# Editing an antibody against a Nostoc pentapeptide repeat protein

Our starting design was an antibody Fv, modelled against a pentapeptide repeat-containing protein from an unclassified Nostoc, possibly just one domain of it.

Target: MDAEELLRRYAAGERDFTRVDLEGSNLSGSNLSGSNLSRAQLAWVNLGGADLTGADLTGNLMDNTLYCNTTLPDGAIIVEATYFD

Starting design: VH: EVQLQESGPSLVKPSQTLSLTCSVTGDSITSKSWSWIRKFPGNKLEYMGYIRRAGRSAYHPSLKSRISITRDTSKNQHYLQLSSVTTEDTATYYCANGRLDYWGEGTLVTVSA VL: DIVLTQSPATLSVTPGDSVSLSCRASQSVWIFLHWYQQKSHESPRLLIKYASKLESGIPSRFSGSGSGTDFTLSINSVETEDFGMYFCQQRNDMPITFGGGTKLEIK

The two are predicted to dock like this:
């Protein structure tokens, strides 16, 4: 599943994205709040400006995942640009 | 201090497979992603692909049919294989960490009959 | 693929001059634009990350600015050690792409 398809499904009301492979996707600026992204592959994903409030990131694979002004599941914001492994 | 060193043949014939090794010291290759980049004559840089901490690889779409990036964790090395080379694959090949913060010294590979 | 266009291709200066190097992206890369220096017979060295953040160990005469599509690397009072190639690189979208480079040379 690529970023375009993911966001299309989210806009249609889907929230269950367990184990989706998003490797290398650009999800910058996206609204993913409330998504079940447990065990999703997030290696090399761009999450700059993304809203993950209330999302489930349990068991995610993160490797070179970009954050900048990214809202985490607990509402905390990663302001400075950085990579998560 | 992490150090990267590329090694392999400097001359490869057309249609053969180019095989290079990146030796890593000062860090475990399972602790991060690692990248391969090449620089063509004329100073054009091309990102070739990476291998993740978990050992899976991803590649530039234009190379996908003929590239392989693999590793041997017991030797702390990762490898580039590029099949069916032509003279257009003549370049200096670099390994680097995934973020491209630090690079090896590079190795020139010439493809010539 | 995102195309990065660097200008000028060559910039001839005298040590002590201040210069600016341009990188333009074919579509927005937000702030995920980085600058590298490569001297003769050396590997690339990271100078600036995320458009404007100076990498540790890089002299403060280097600075970066811009966002979106237009980026500038500035060198205040060029030193003799600064001559070489400068490349911009984006990681907003995969695949990673590089600019064609600007050669900074002694006048």
């Amino acid at each position: 599943m690529d970023a375009e398809e993911l966001l299309r499904r989210y806009a249609a009301g889907e929230r269950d994205f367990t184990r989706v492979d998003l490797e290398g996707s650009n999800l910058s600026g996206s609204n993913l709040s409330g998504s079940n992204l447990s065990r999703a592959q997030l290696a090399w994903v761009n999450l700059g400006g993304a809203d993950l409030t209330g999302a489930d990131l349990t068991g995610n694979l993160m490797d070179n995942t970009l954050y900048c002004n990214t809202t985490l599941p607990d509402g905390a914001i990663i302001v400075e640009a950085t990579y998560f492994d | 201090e992490v150090q990267l060193q590329e090694s392999g043949p400097s001359l490869v014939k057309p249609s053969q497979t180019l095989s290079l090794t990146c030796s890593v010291t000062g860090d475990s290759i399972t602790s991060k992603s690692w990248s391969w980049i090449r620089k063509f004559p004329g100073n054009k840089l091309e990102y070739m692909g990476y291998i993740r901490r978990a050992g899976r690889s991803a590649y530039h779409p234009s190379l996908k049919s003929r590239i392989s990036i693999t590793r041997d964790t017991s030797k702390n090395q990762h490898y580039l294989q590029l099949s069916s080379v032509t003279t257009e694959d003549t370049a200096t090949y670099y390994c680097a960490n995934g973020r491209l913060d630090y690079w090896g010294e590079g190795t020139l590979v010439t493809v010539s009959a | 693929d995102i195309v990065l266009t660097q200008s000028p291709a060559t910039l001839s200066v005298t040590p002590g001059d201040s210069v600016s190097l341009s990188c333009r992206a074919s579509q927005s890369v937000w702030i995920f634009l980085h600058w590298y220096q490569q001297k003769s017979h050396e590997s690339p060295r990271l100078l600036i990350k995320y458009a404007s953040k100076l990498e540790s160990g890089i002299p403060s005469r280097f600075s970066g600015s811009g966002s979106g599509t237009d980026f500038t690397l500035s060198i205040n009072s060029v030193e003799t050690e600064d001559f070489g190639m400068y490349f911009c690189q984006q990681r907003n979208d995969m695949p990673i792409t590089f600019g064609g480079g600007t050669k900074l040379e002694i006048k």

Numbering runs sequentially along each chain, rather than by an antibody scheme. All structures and effects came from computation and interface scoring, with no experiment behind them.

The two chains met around target Trp44, touching it with heavy-chain Ser33 and Tyr50 and light-chain Arg91 and Met94. The heavy chain also reached the target's acidic Glu23, Asp63 and Asp85, while the light chain covered Asn26, Asn46, Leu66 and Cys68. We compared each step with the baseline, the best design up to then.

## 1. Heavy-chain Tyr50

We began with heavy-chain tyrosine 50 to phenylalanine, in CDR-H2, and the modelled interface deteriorated sharply. The ring stayed against target Trp44 but lost both its hydrogen bond and its packing with Glu23. Heavy-chain Ser33 also lost its bond to Trp44, so the hydroxyl probably helped organize this patch.

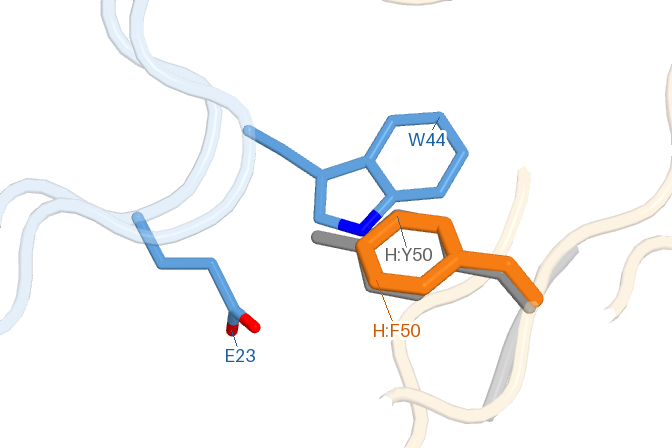
Heavy-chain tyrosine 50 to phenylalanine near Glu23 and Trp44, with the old side chain gray, the new one orange and target residues blue. Each close-up shows one of several predicted models, with close polar atoms joined by dashes; a bond that most other predictions lack is treated as absent in the text.

## 2. Light-chain Phe32

Light-chain phenylalanine 32 to tyrosine, in CDR-L1, was inferior by the score. Phenylalanine had touched target Asn46, Leu66 and Cys68, whereas tyrosine kept only Leu66. Its hydroxyl may have fitted poorly on this partly nonpolar surface.

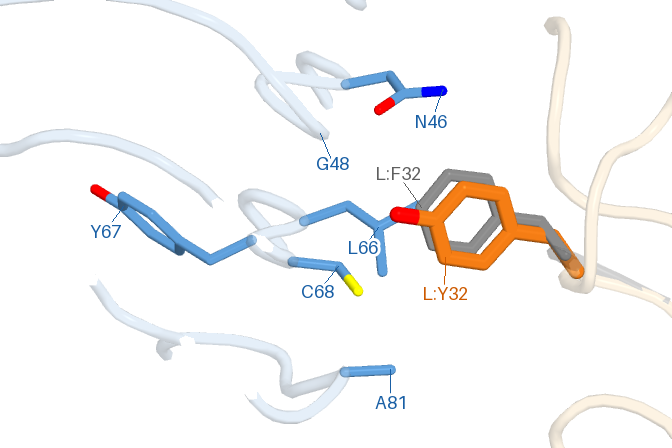
Light-chain phenylalanine 32 to tyrosine, near target Asn46, Leu66 and Cys68.

## 3. Heavy-chain Arg52

With heavy-chain arginine 52 to tryptophan, in CDR-H2, predicted affinity hardly moved. A salt bridge to target Glu23 and a hydrogen bond to Gln41 gave way to packing on Ala43, Leu61 and Asp63. Arginine was apparently dispensable, though we retained it in the baseline.

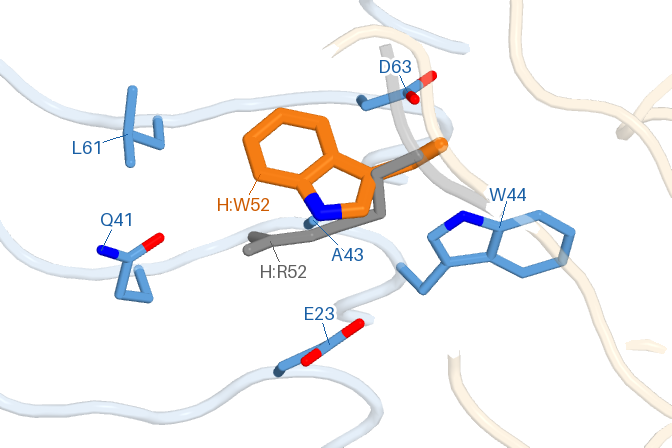
Heavy-chain arginine 52 to tryptophan, among target Glu23, Gln41, Ala43, Leu61 and Asp63.

## 4. Heavy-chain Ser33 and light-chain Arg91

Next came heavy-chain serine 33 to methionine, in CDR-H1, with light-chain arginine 91 to methionine, in CDR-L3. The pair was expected to reduce affinity greatly. Serine had hydrogen-bonded to target Trp44 and Asp63, and arginine to the backbone of Trp44 and Asn64. Both methionines offered only packing, which probably could not replace those bonds, but we could not apportion the blame.

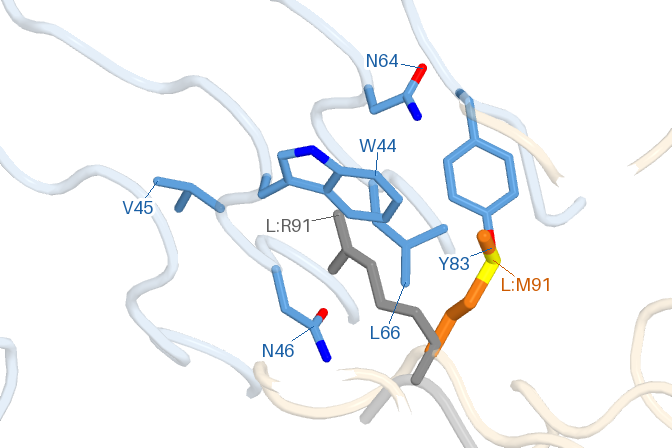
Light-chain arginine 91 to methionine, near target Trp44, Asn64, Leu66 and Tyr83.

## 5. Heavy-chain Ser33

Heavy-chain serine 33 to arginine was far inferior by the score. The model could not place this variant reliably, leaving no contacts to interpret. Perhaps such a long side chain had no room beside target Trp44.

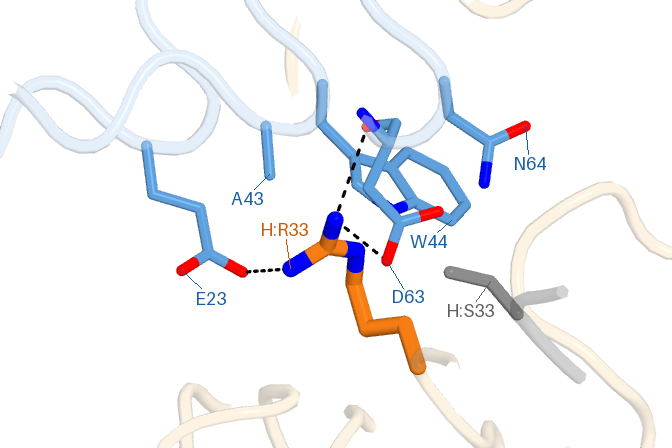
Heavy-chain serine 33 to arginine, near target Trp44, Asp63 and Asn64.

## 6. Heavy-chain Ser33

What about heavy-chain serine 33 to threonine? The modelled interface deteriorated. Threonine hydrogen-bonded to target Asp63 and Asn64 but no longer to Trp44, and heavy-chain Arg53 lost its bond to the Met62 backbone. Even an extra methyl group seemed to disturb this site.

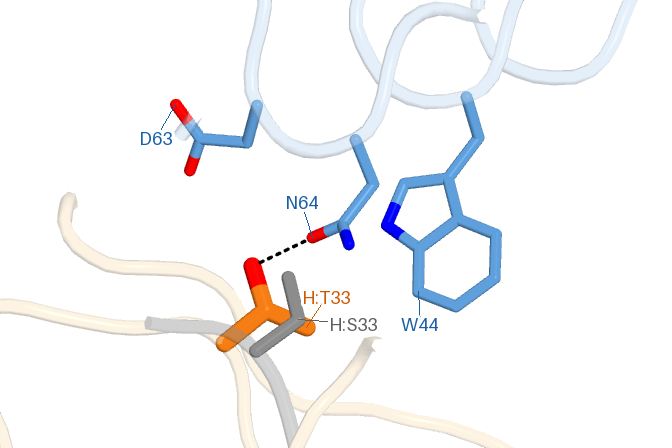
Heavy-chain serine 33 to threonine, beside target Trp44, Asp63 and Asn64.

## 7. Light-chain Asp93

A large loss of predicted affinity followed light-chain aspartate 93 to glutamine, in CDR-L3. Aspartate had hydrogen-bonded to target Asn26, which glutamine merely grazed, and heavy-chain Arg53 stopped packing against Asp63. The short carboxylate was probably better placed to accept that bond.

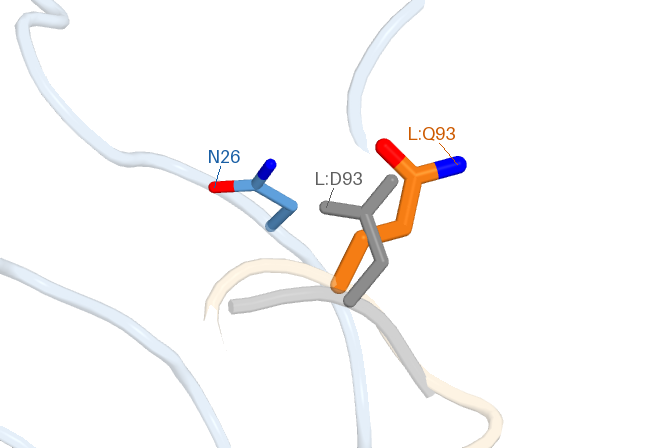
Light-chain aspartate 93 to glutamine, beside target Asn26.

## 8. Light-chain Phe32

Light-chain phenylalanine 32 to methionine was expected to reduce affinity. Methionine held on to target Leu66 and Cys68 but not Asn46, and new packing elsewhere did not compensate. Taken with the tyrosine result, this suggested a preference for a flat, wholly nonpolar ring.

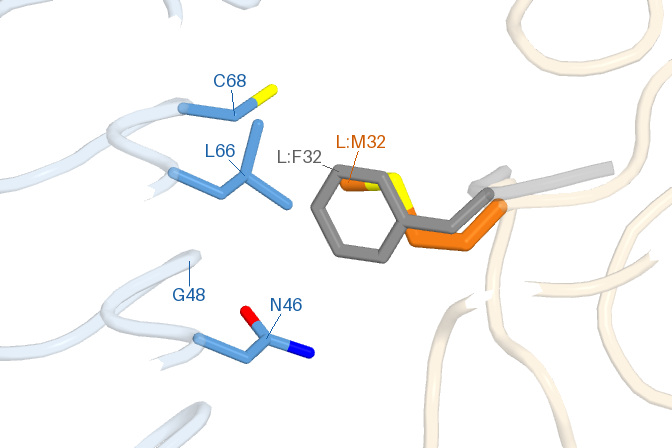
Light-chain phenylalanine 32 to methionine, near target Asn46, Leu66 and Cys68.

## 9. Light-chain Arg91

Light-chain arginine 91 to lysine proved inferior by the score. Lysine packed against target Trp44 and Tyr83 and bonded to Asn64, but lost arginine's backbone hydrogen bonds and its Leu66 contact. The charge was unchanged, so the broad guanidinium group was likely what mattered.

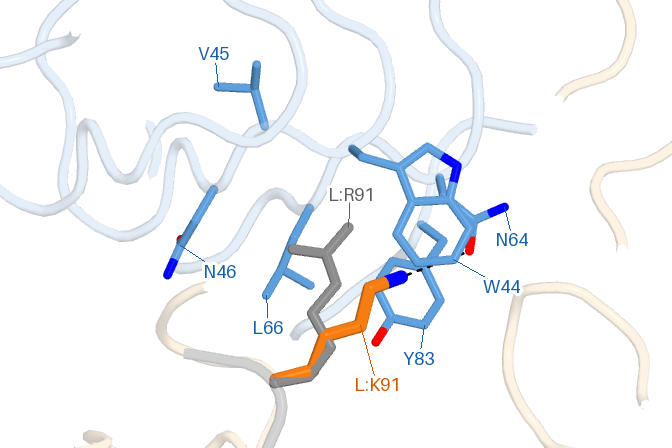
Light-chain arginine 91 to lysine, near target Trp44, Asn64, Leu66 and Tyr83.

## 10. Heavy-chain Arg52

When we changed heavy-chain arginine 52 to serine, the modelled interface improved. Serine gave up the bonds to target Glu23 and Gln41 and only brushed Glu23 and Asp63, so the contacts did not explain the gain. This became the baseline.

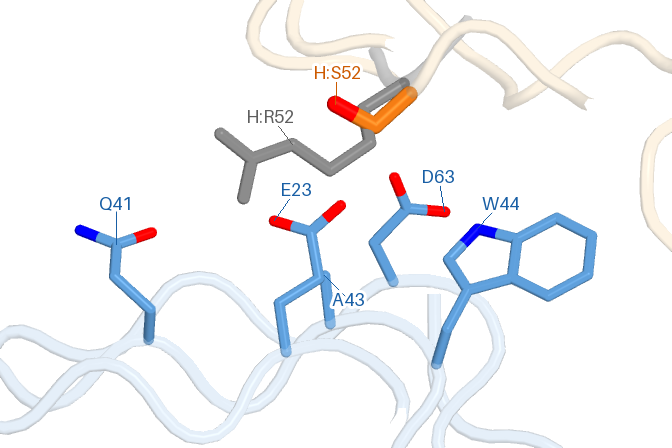
Heavy-chain arginine 52 to serine, near target Glu23, Gln41 and Asp63.

## 11. Heavy-chain Ser52 and light-chain Phe32

Heavy-chain serine 52 to threonine, together with light-chain phenylalanine 32 to glutamate, was far inferior by the score. Threonine, like serine, made only glancing contact. Glutamate kept target Leu66 but lost Asn46 and Cys68. A charge on that patch was a plausible cause, although neither edit was tested alone.

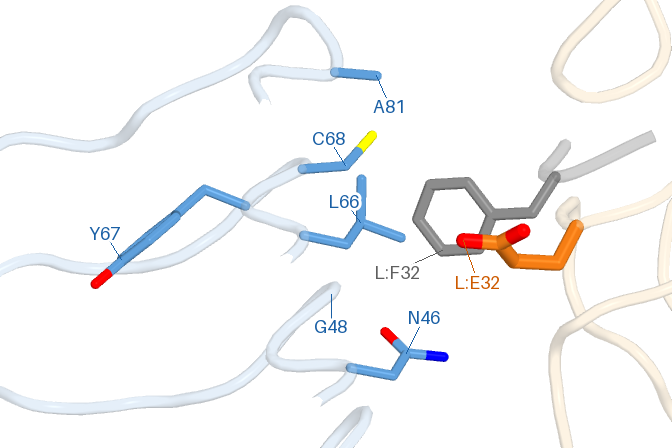
Light-chain phenylalanine 32 to glutamate, near target Asn46, Leu66 and Cys68.

## 12. Light-chain Asn92

Light-chain asparagine 92 to glutamine, in CDR-L3, left the score essentially level. Its backbone still bonded to target Asn26 and Asn46, and its side chain added a bond to Ser28. Neighbouring light-chain residues lost packing, perhaps cancelling any benefit, and the baseline stood.

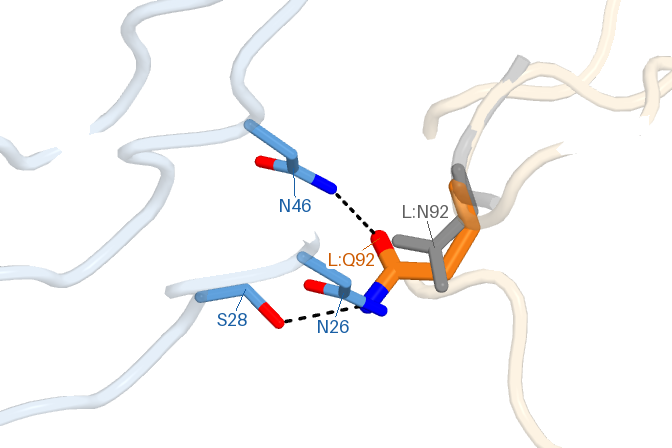
Light-chain asparagine 92 to glutamine, beside target Asn26, Ser28 and Asn46.

## 13. Heavy-chain Gly98

The modelled interface deteriorated badly with heavy-chain glycine 98 to threonine, in CDR-H3. Glycine had scarcely reached target Trp44 and Asn64, while threonine packed against both. The added bulk may have crowded the centre, or the loop may have needed glycine's backbone freedom.

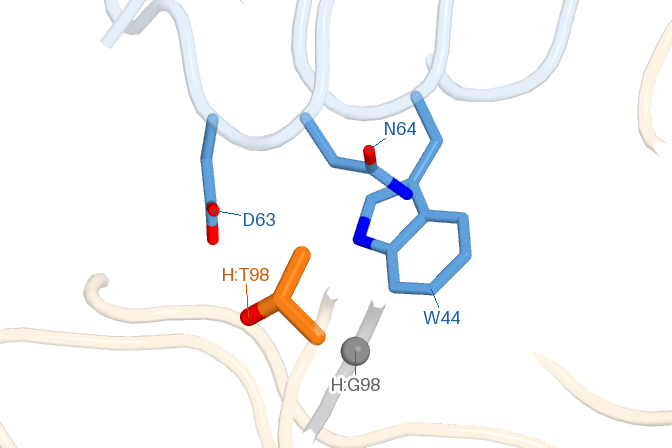
Heavy-chain glycine 98 to threonine, near target Trp44, Asp63 and Asn64.

## 14. Heavy-chain Arg99 and light-chain Asn92

We then combined heavy-chain arginine 99 to histidine, in CDR-H3, with light-chain asparagine 92 to phenylalanine, and the pair was expected to enhance affinity. Histidine kept the packing on target Tyr83 without the salt bridge to Asp85. Phenylalanine preserved the backbone bonds to Asn26 and Asn46, trading a side-chain bond to Asn46 for packing on Ser28. Elsewhere, heavy-chain Asp101 gained a bond to Tyr83, while light-chain Phe32 lost its Asn46 contact and Arg91 its Trp44 backbone bond. Neither edit could be credited separately, and both entered the baseline.

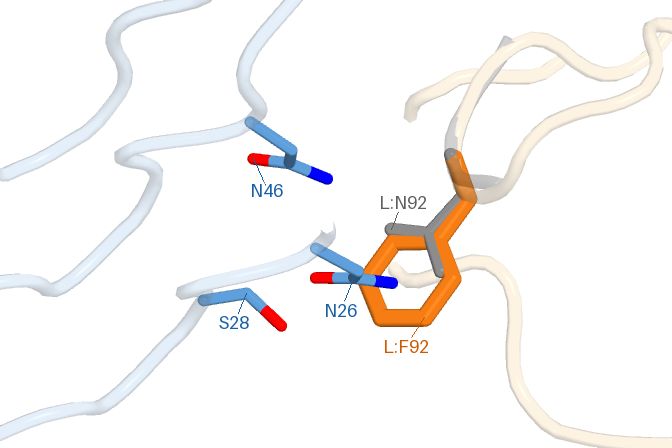
Light-chain asparagine 92 to phenylalanine, beside target Asn26, Ser28 and Asn46.

## 15. Heavy-chain Arg53

Heavy-chain arginine 53 to lysine, in CDR-H2, was superior by the score. Lysine retained the backbone hydrogen bond and packing with target Asp63 but dropped the bond to the Asp85 backbone. No new contact accounted for the improvement. We carried the edit forward.

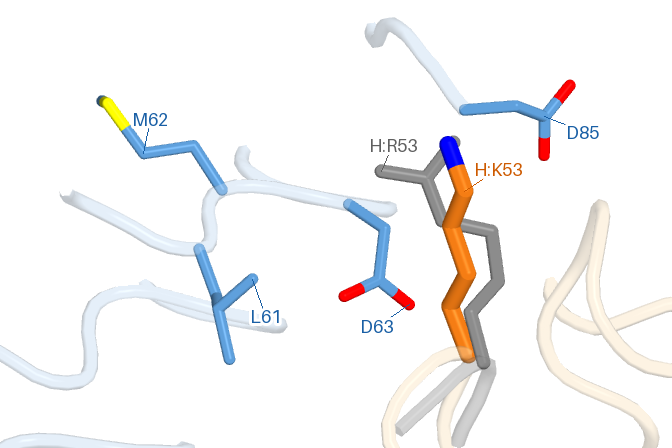
Heavy-chain arginine 53 to lysine, near target Asp63 and Asp85.

## What this target wants

The best design carried heavy-chain Ser52, Lys53 and His99 with light-chain Phe92. It was far superior to the start by the score, and its interface was predicted with confidence.

Final design: VH: EVQLQESGPSLVKPSQTLSLTCSVTGDSITSKSWSWIRKFPGNKLEYMGYISKAGRSAYHPSLKSRISITRDTSKNQHYLQLSSVTTEDTATYYCANGHLDYWGEGTLVTVSA VL: DIVLTQSPATLSVTPGDSVSLSCRASQSVWIFLHWYQQKSHESPRLLIKYASKLESGIPSRFSGSGSGTDFTLSINSVETEDFGMYFCQQRFDMPITFGGGTKLEIK

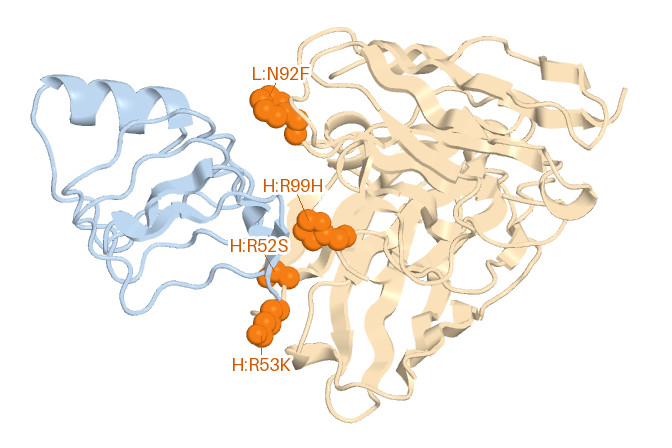
The final complex, with the target pale blue, the binder pale orange and side chains that differ from the start as orange spheres.

Around target Trp44, the predictions favored small heavy-chain residues, serine at 33 and glycine at 98, beside a tyrosine at 50 whose hydroxyl reached Glu23. On the light chain they favored arginine at 91 against Trp44 and the Asn64 backbone, phenylalanine at 32 over Leu66 and Cys68, and aspartate at 93 for Asn26.

There was more freedom at light-chain 92, which bonded through its backbone and accommodated phenylalanine, alongside heavy-chain histidine 99 against Tyr83. Although the target was acidic, serine at heavy-chain 52 and lysine at 53 were preferred to arginine, and in the final model heavy-chain Arg56 formed salt bridges with Asp21 and Glu23.

The predictions argued against crowding Trp44, stripping away the polar anchors, or putting polar groups on the Leu66 and Cys68 patch.